A phenylalanine on one strand of the target, a DUF3833 family protein from Alphaproteobacteria, offered an aromatic surface at a site shared with a short helix and a polar loop. The starting design, an 82-residue minibinder, lay against this site with its first and third helices. Nothing was measured in a lab: all structures were computed, and each effect was judged from a model's assessment of the interface.

Target sequence: MTSLRNALVCSLLLLASTASPALAGQLVLEEFFRGKTVGKGVFESKIAGVYRPFTVYLKGTWNARTFTLRLREDFVYEDGERDTKTWFFQKVANGRYIGQRADVIAPSNVRTDGNGALRFSYVAELETENGPLLLKFDDTLTQIDRRTVRNTARVMKAGFTIGTVDLTFKK

Starting binder: MKKKEKKKIIKKIKKVLKRLKEFFIKIMKKSYGMSEEEAEKLFKKFEDEAERLLKKIMEKGDPDELNKLRMKFFEIFLSFLR

Every mutation was made in the binder and compared with the working design, the best up to that point.

## Variant 1: N67->R

N67, in helix 3, had no steady contact with the target. On this prediction, N67->R would make binding stronger. The arginine just reached target D79, so attraction between opposite charges may have helped. This variant became the working design.

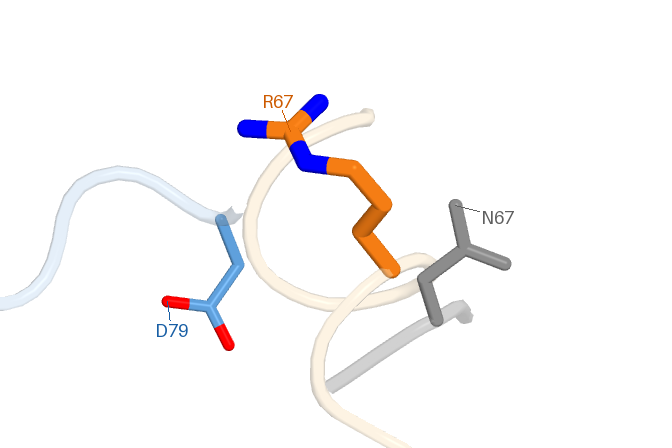
N67->R near target D79, with the old side chain gray, the new one orange and target residues blue. Only one of the repeated predictions is pictured each time, with dashes for its possible hydrogen bonds; some don't hold up in repeat predictions, and the text doesn't count them.

## Variant 2: R82->S

The binder's terminal R82 hydrogen-bonded to the backbone of target N130 and P132. R82->S did essentially nothing to predicted binding. Serine only grazed target K157, suggesting that those bonds were dispensable. It was not adopted here.

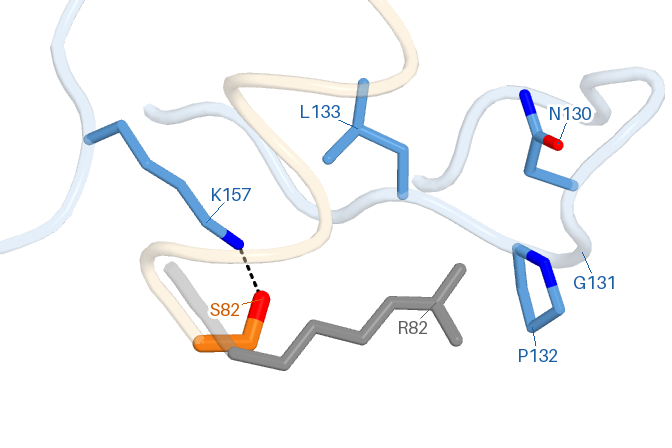
R82->S with target N130, P132 and K157.

## Variant 3: R19->M

R19, in helix 1, hydrogen-bonded to the backbone of target K46. The computed outcome of R19->M was a loss of binding. Methionine brushed target K46 and I47, but its side chain cannot donate a hydrogen bond, a likely reason. R19 stayed.

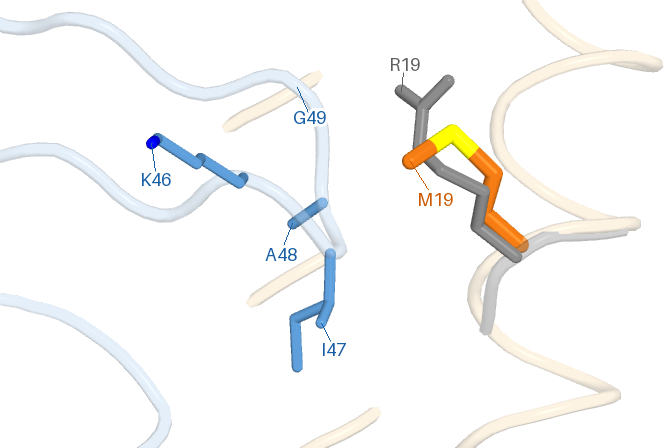
R19->M beside target K46 and I47.

## Variant 4: L20->A and K72->Q

L20, in helix 1, rested on target I47 and A48, while K72, in helix 3, formed a salt bridge with target E129. In this variant, predicted recognition of the target was far poorer. No reliable bound arrangement emerged. Lost nonpolar bulk, lost charge or both could have been responsible, and both mutations were dropped.

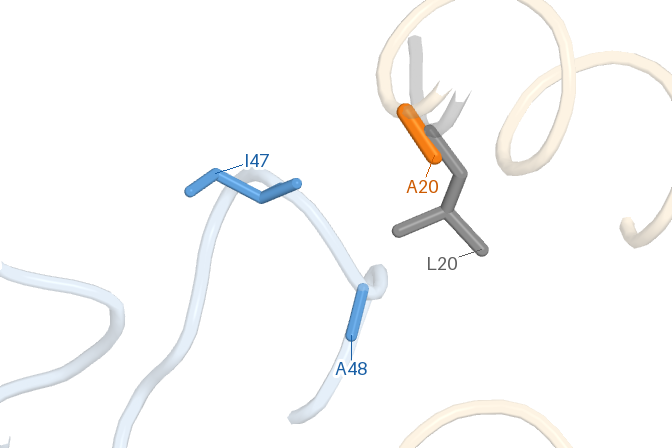
L20->A with target I47 and A48.

## Variant 5: I76->T

I76, in helix 3, lightly touched target N130. On this prediction, I76->T would leave binding about the same. Threonine kept the faint contact, and R19 gained a hydrogen bond to the backbone of target I47. Position 76 seemed peripheral, and the working design stood.

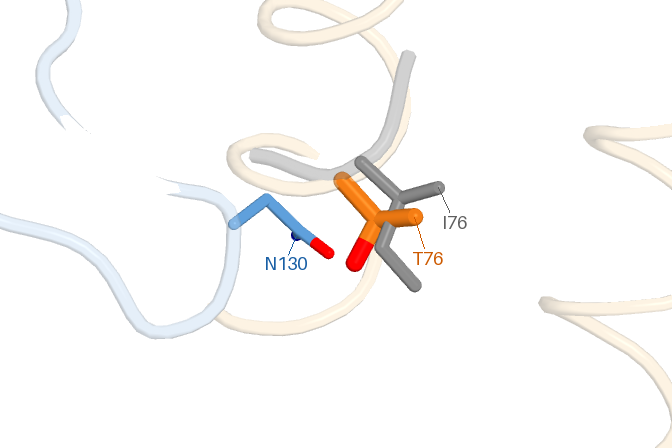
I76->T near target N130.

## Variant 6: L78->A and S79->H

In helix 3, L78 lay against target L133, K157 and I162, and S79 skimmed target N130 and L133. Together the mutations improved predicted binding. A78 retained only target L133, but H79 hydrogen-bonded to target T128 and settled against N130 and L133. Binder M71 also gained target F43. Histidine's polar ring plausibly suited the loop, though neither mutation was tested alone. Both were carried forward.

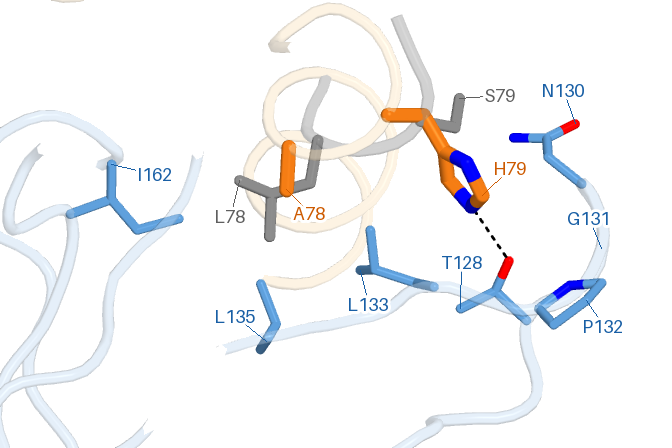
L78->A and S79->H with target T128, N130, L133 and I162.

## Variant 7: K68->Q and R82->S

K68, in helix 3, had marginal contact with target E81, as R82 now did with target A158. The modelled outcome was a large gain in binding. Q68 had no lasting contact, S82 hydrogen-bonded to target K157, and binder S31 came to rest on target F160. Removing positive charge near K157 may have helped, but R82->S had been neutral earlier, so K68->Q or the altered background could have mattered. Both joined the working design.

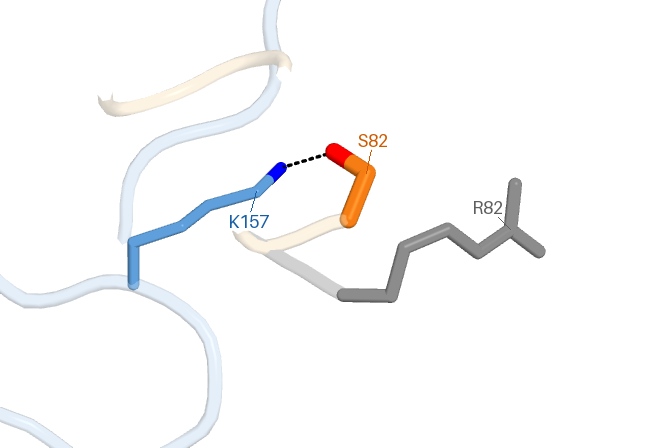
R82->S beside target K157.

## Variant 8: F23->Q and F74->P

F23, in helix 1, contacted target I47 and I162, and F74, in helix 3, nestled among target F43, S45, A48, L135 and I162. With these mutations, predicted recognition was much poorer. The model could not place the binder with confidence. Two hydrophobic rings were gone and proline may have distorted the helix, effects that could not be separated. Neither mutation was kept.

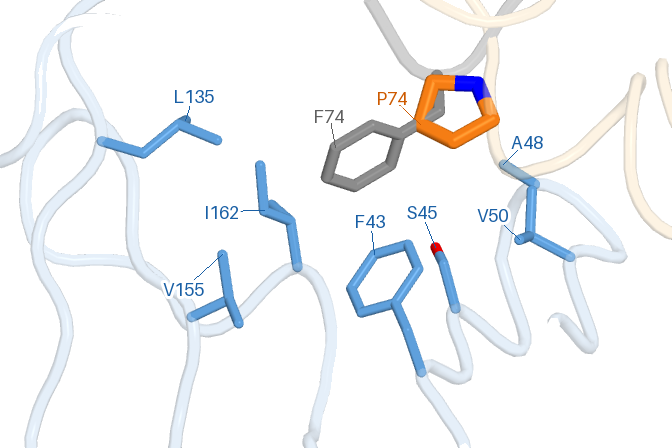
F74->P laid onto the earlier pose, among target F43, S45, A48, L135 and I162.

## Variant 9: F23->I

F23, bridging target I47 and I162, was now changed alone. On this prediction, F23->I would make binding far weaker. Isoleucine held target I47 but missed I162, and binder contacts around target A158 and F160 rearranged. Hydrophobicity apparently was not enough without the ring's reach, so F23 remained.

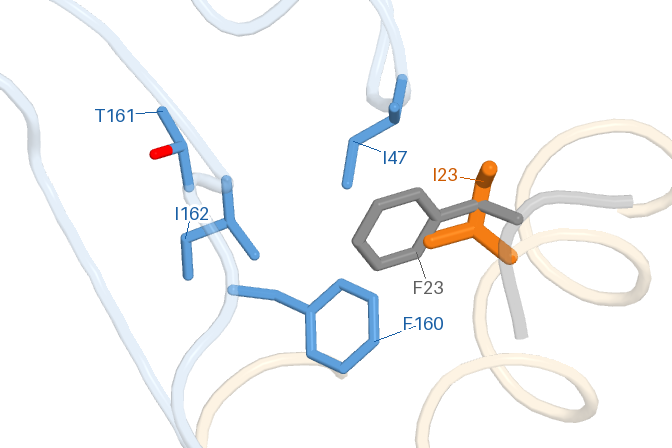
F23->I with target I47, F160 and I162.

## Variant 10: R70->Q and F74->V

R70, in helix 3, lay against target G49 and hydrogen-bonded to its backbone, while F74 occupied the hollow by target F43. The pair sharply reduced computed binding. Q70 still bonded to the target backbone, at A48 and G49, but V74 barely met its surroundings and F23 lost target I162. An underfilled hollow seemed the likelier cause, though it was not isolated. Both were discarded.

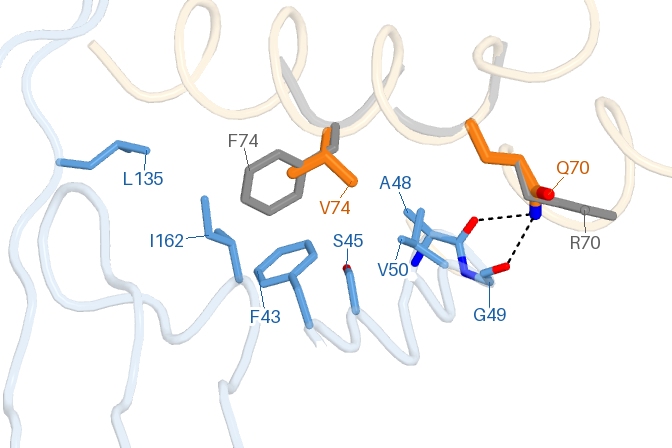
R70->Q and F74->V with target F43, A48, G49 and I162.

## Variant 11: L81->V

L81, late in helix 3, leaned on target K157. The predicted outcome of L81->V was a large loss of binding. Valine still contacted K157, while target F160 exchanged binder S31 for F23 and K30. These contacts did not clearly explain the loss. L81 was retained.

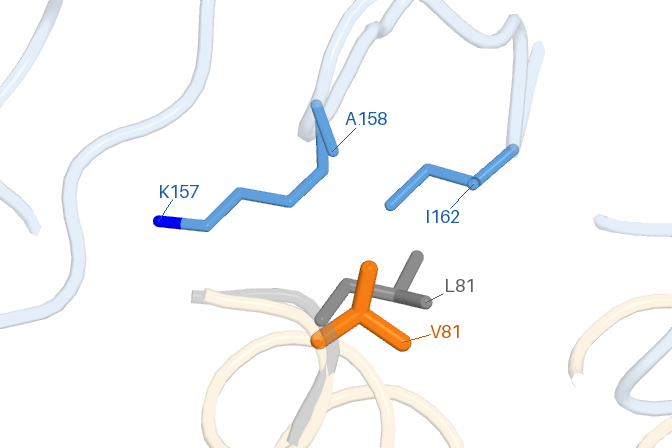
L81->V beside target K157, A158 and I162.

## Variant 12: L20->V and Y32->I

In helix 1, L20 covered target I47 and A48, and Y32 met target F160. In this variant, modelled recognition was far poorer. V20 reached only target I47, I32 had no stable contact, and R19 and R70 lost packing. Either shorter side chain might have unsettled the fit. The working design was unchanged.

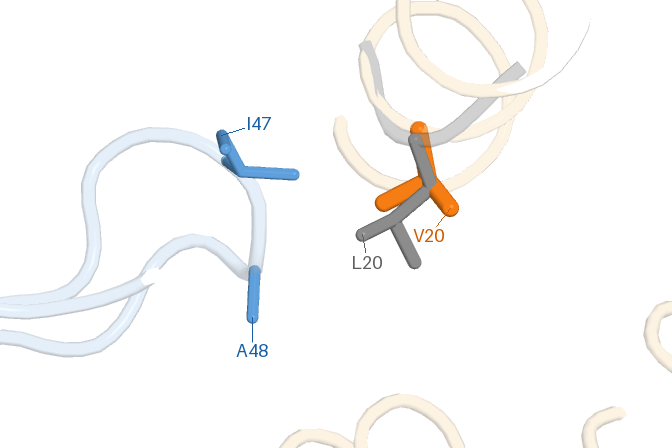
L20->V with target I47 and A48.

## Variant 13: K72->M

K72 paired with the carboxylate of target E129. On this prediction, K72->M would weaken binding greatly. No dependable pose was found. Methionine is similar in length but uncharged, which pointed to the salt bridge and fitted the result of the variant containing K72->Q. K72 stayed.

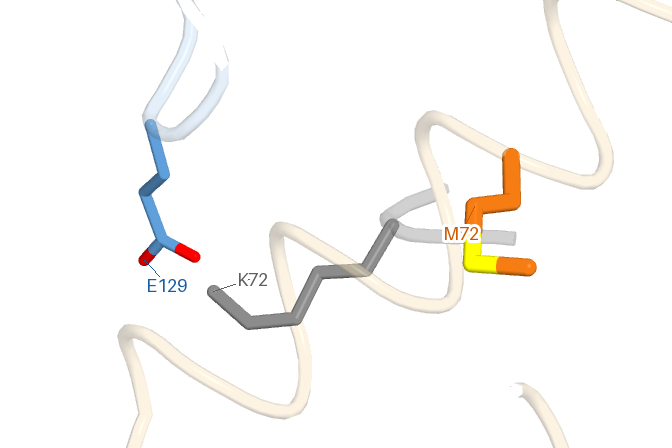
K72->M laid onto the earlier pose, near target E129.

## Variant 14: R19->Y and L20->R

R19 bonded to the backbone of target K46 and lay along I47, with L20 against target I47 and A48. This variant greatly reduced expected binding. Y19 made no steady contact and R20 took over the backbone bond. Target I47 now met binder F24, I27 and M28 instead of F23, suggesting that helix 1 had slipped, perhaps to keep the new charge off nonpolar surface. Neither mutation was adopted.

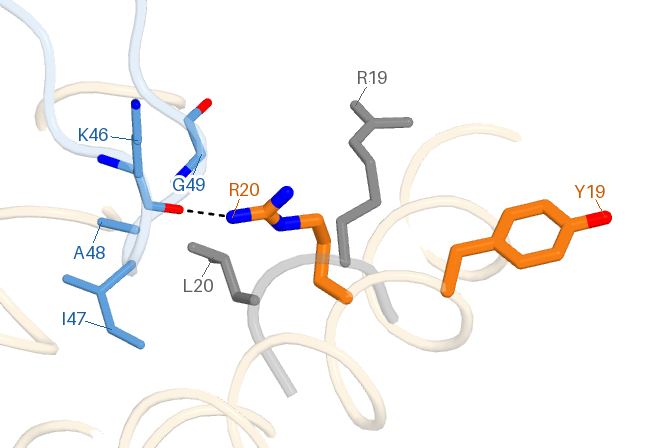
R19->Y and L20->R near target K46, I47 and A48, with the old binder laid onto the new pose.

## Variant 15: V16->A

V16, in helix 1, sat against target A48. The computed outcome of V16->A was a gain in binding. Alanine kept the same contact, leaving the cause unclear, though a snugger fit or its preference for helices might have contributed. This became the working design.

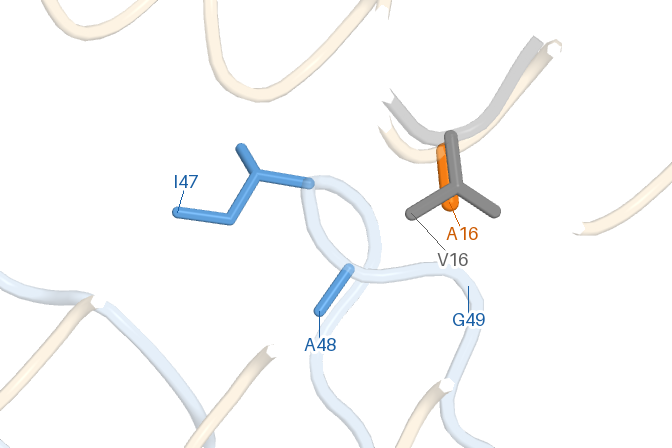
V16->A beside target A48.

## Variant 16: S31->Q and L81->M

S31, in helix 1, contacted target F160, and L81 contacted target K157. With both mutated, predicted recognition was much poorer. Q31 stayed on target F160 and M81 moved onto it, while Y32 lost that ring and A16 lost target A48. Crowding around F160 was one possible explanation. The pair was set aside.

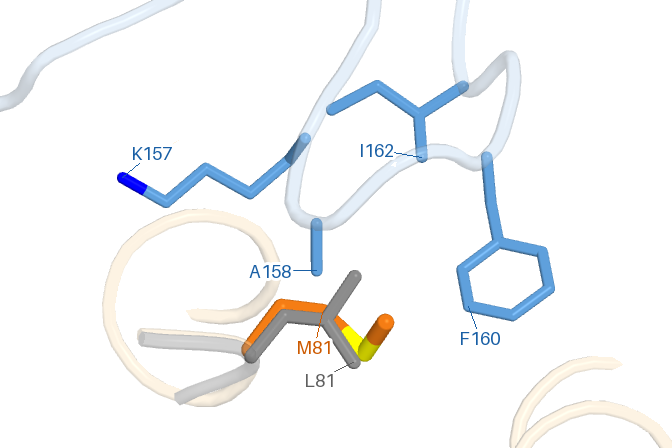
L81->M with target K157 and F160.

## Variant 17: F23->I and R70->F

F23 spanned target I47 and I162, and R70 bonded to the backbone of target G49. On this prediction, the pair would make binding far weaker. The binder had no convincing placement. Phenylalanine's side chain cannot make that bond, but F23->I had already been costly alone, so the share due to R70->F was unknown. Neither was kept.

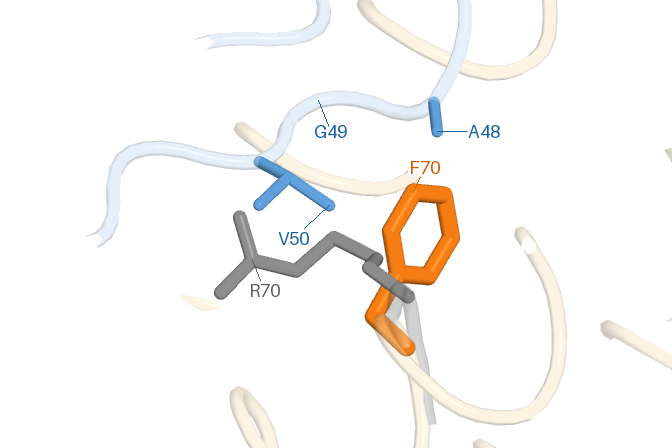
R70->F near target A48, G49 and V50.

## What the predictions favored

The best design was variant 15, carrying V16->A, N67->R, K68->Q, L78->A, S79->H and R82->S. Its interface was modelled confidently, and its predicted binding was far better than at the start.

Final binder: MKKKEKKKIIKKIKKALKRLKEFFIKIMKKSYGMSEEEAEKLFKKFEDEAERLLKKIMEKGDPDELRQLRMKFFEIFAHFLS

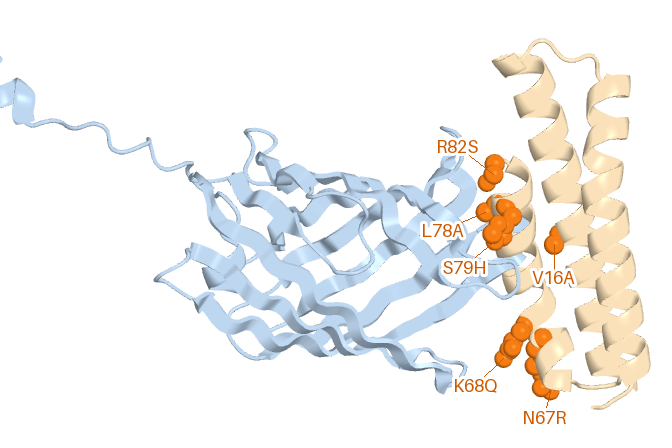
The final complex, with the target pale blue, the binder pale orange and side chains that differ from the start as orange spheres.

Single mutations gave the clearest guidance on the binder. The predictions favored an aromatic ring at 23 spanning target I47 and I162, a positive charge at 72 for target E129, and a long hydrogen-bond donor at 19 for the backbone of target K46. They also preferred leucine at 81 against target K157, alanine at 16 against target A48, and arginine at 67.

Paired mutations gave less certain support to phenylalanine at 74 in the hollow by target F43, leucine at 20, arginine at 70, and serine at 31 and tyrosine at 32 around target F160. The favored end of the binder combined A78 with a polar H79 for target T128 and a small S82 for target K157, the last arriving with Q68. The predictions argued against shrinking the hydrophobic anchors at 20, 23, 74 and 81, neutralizing 72, or removing the donor at 19.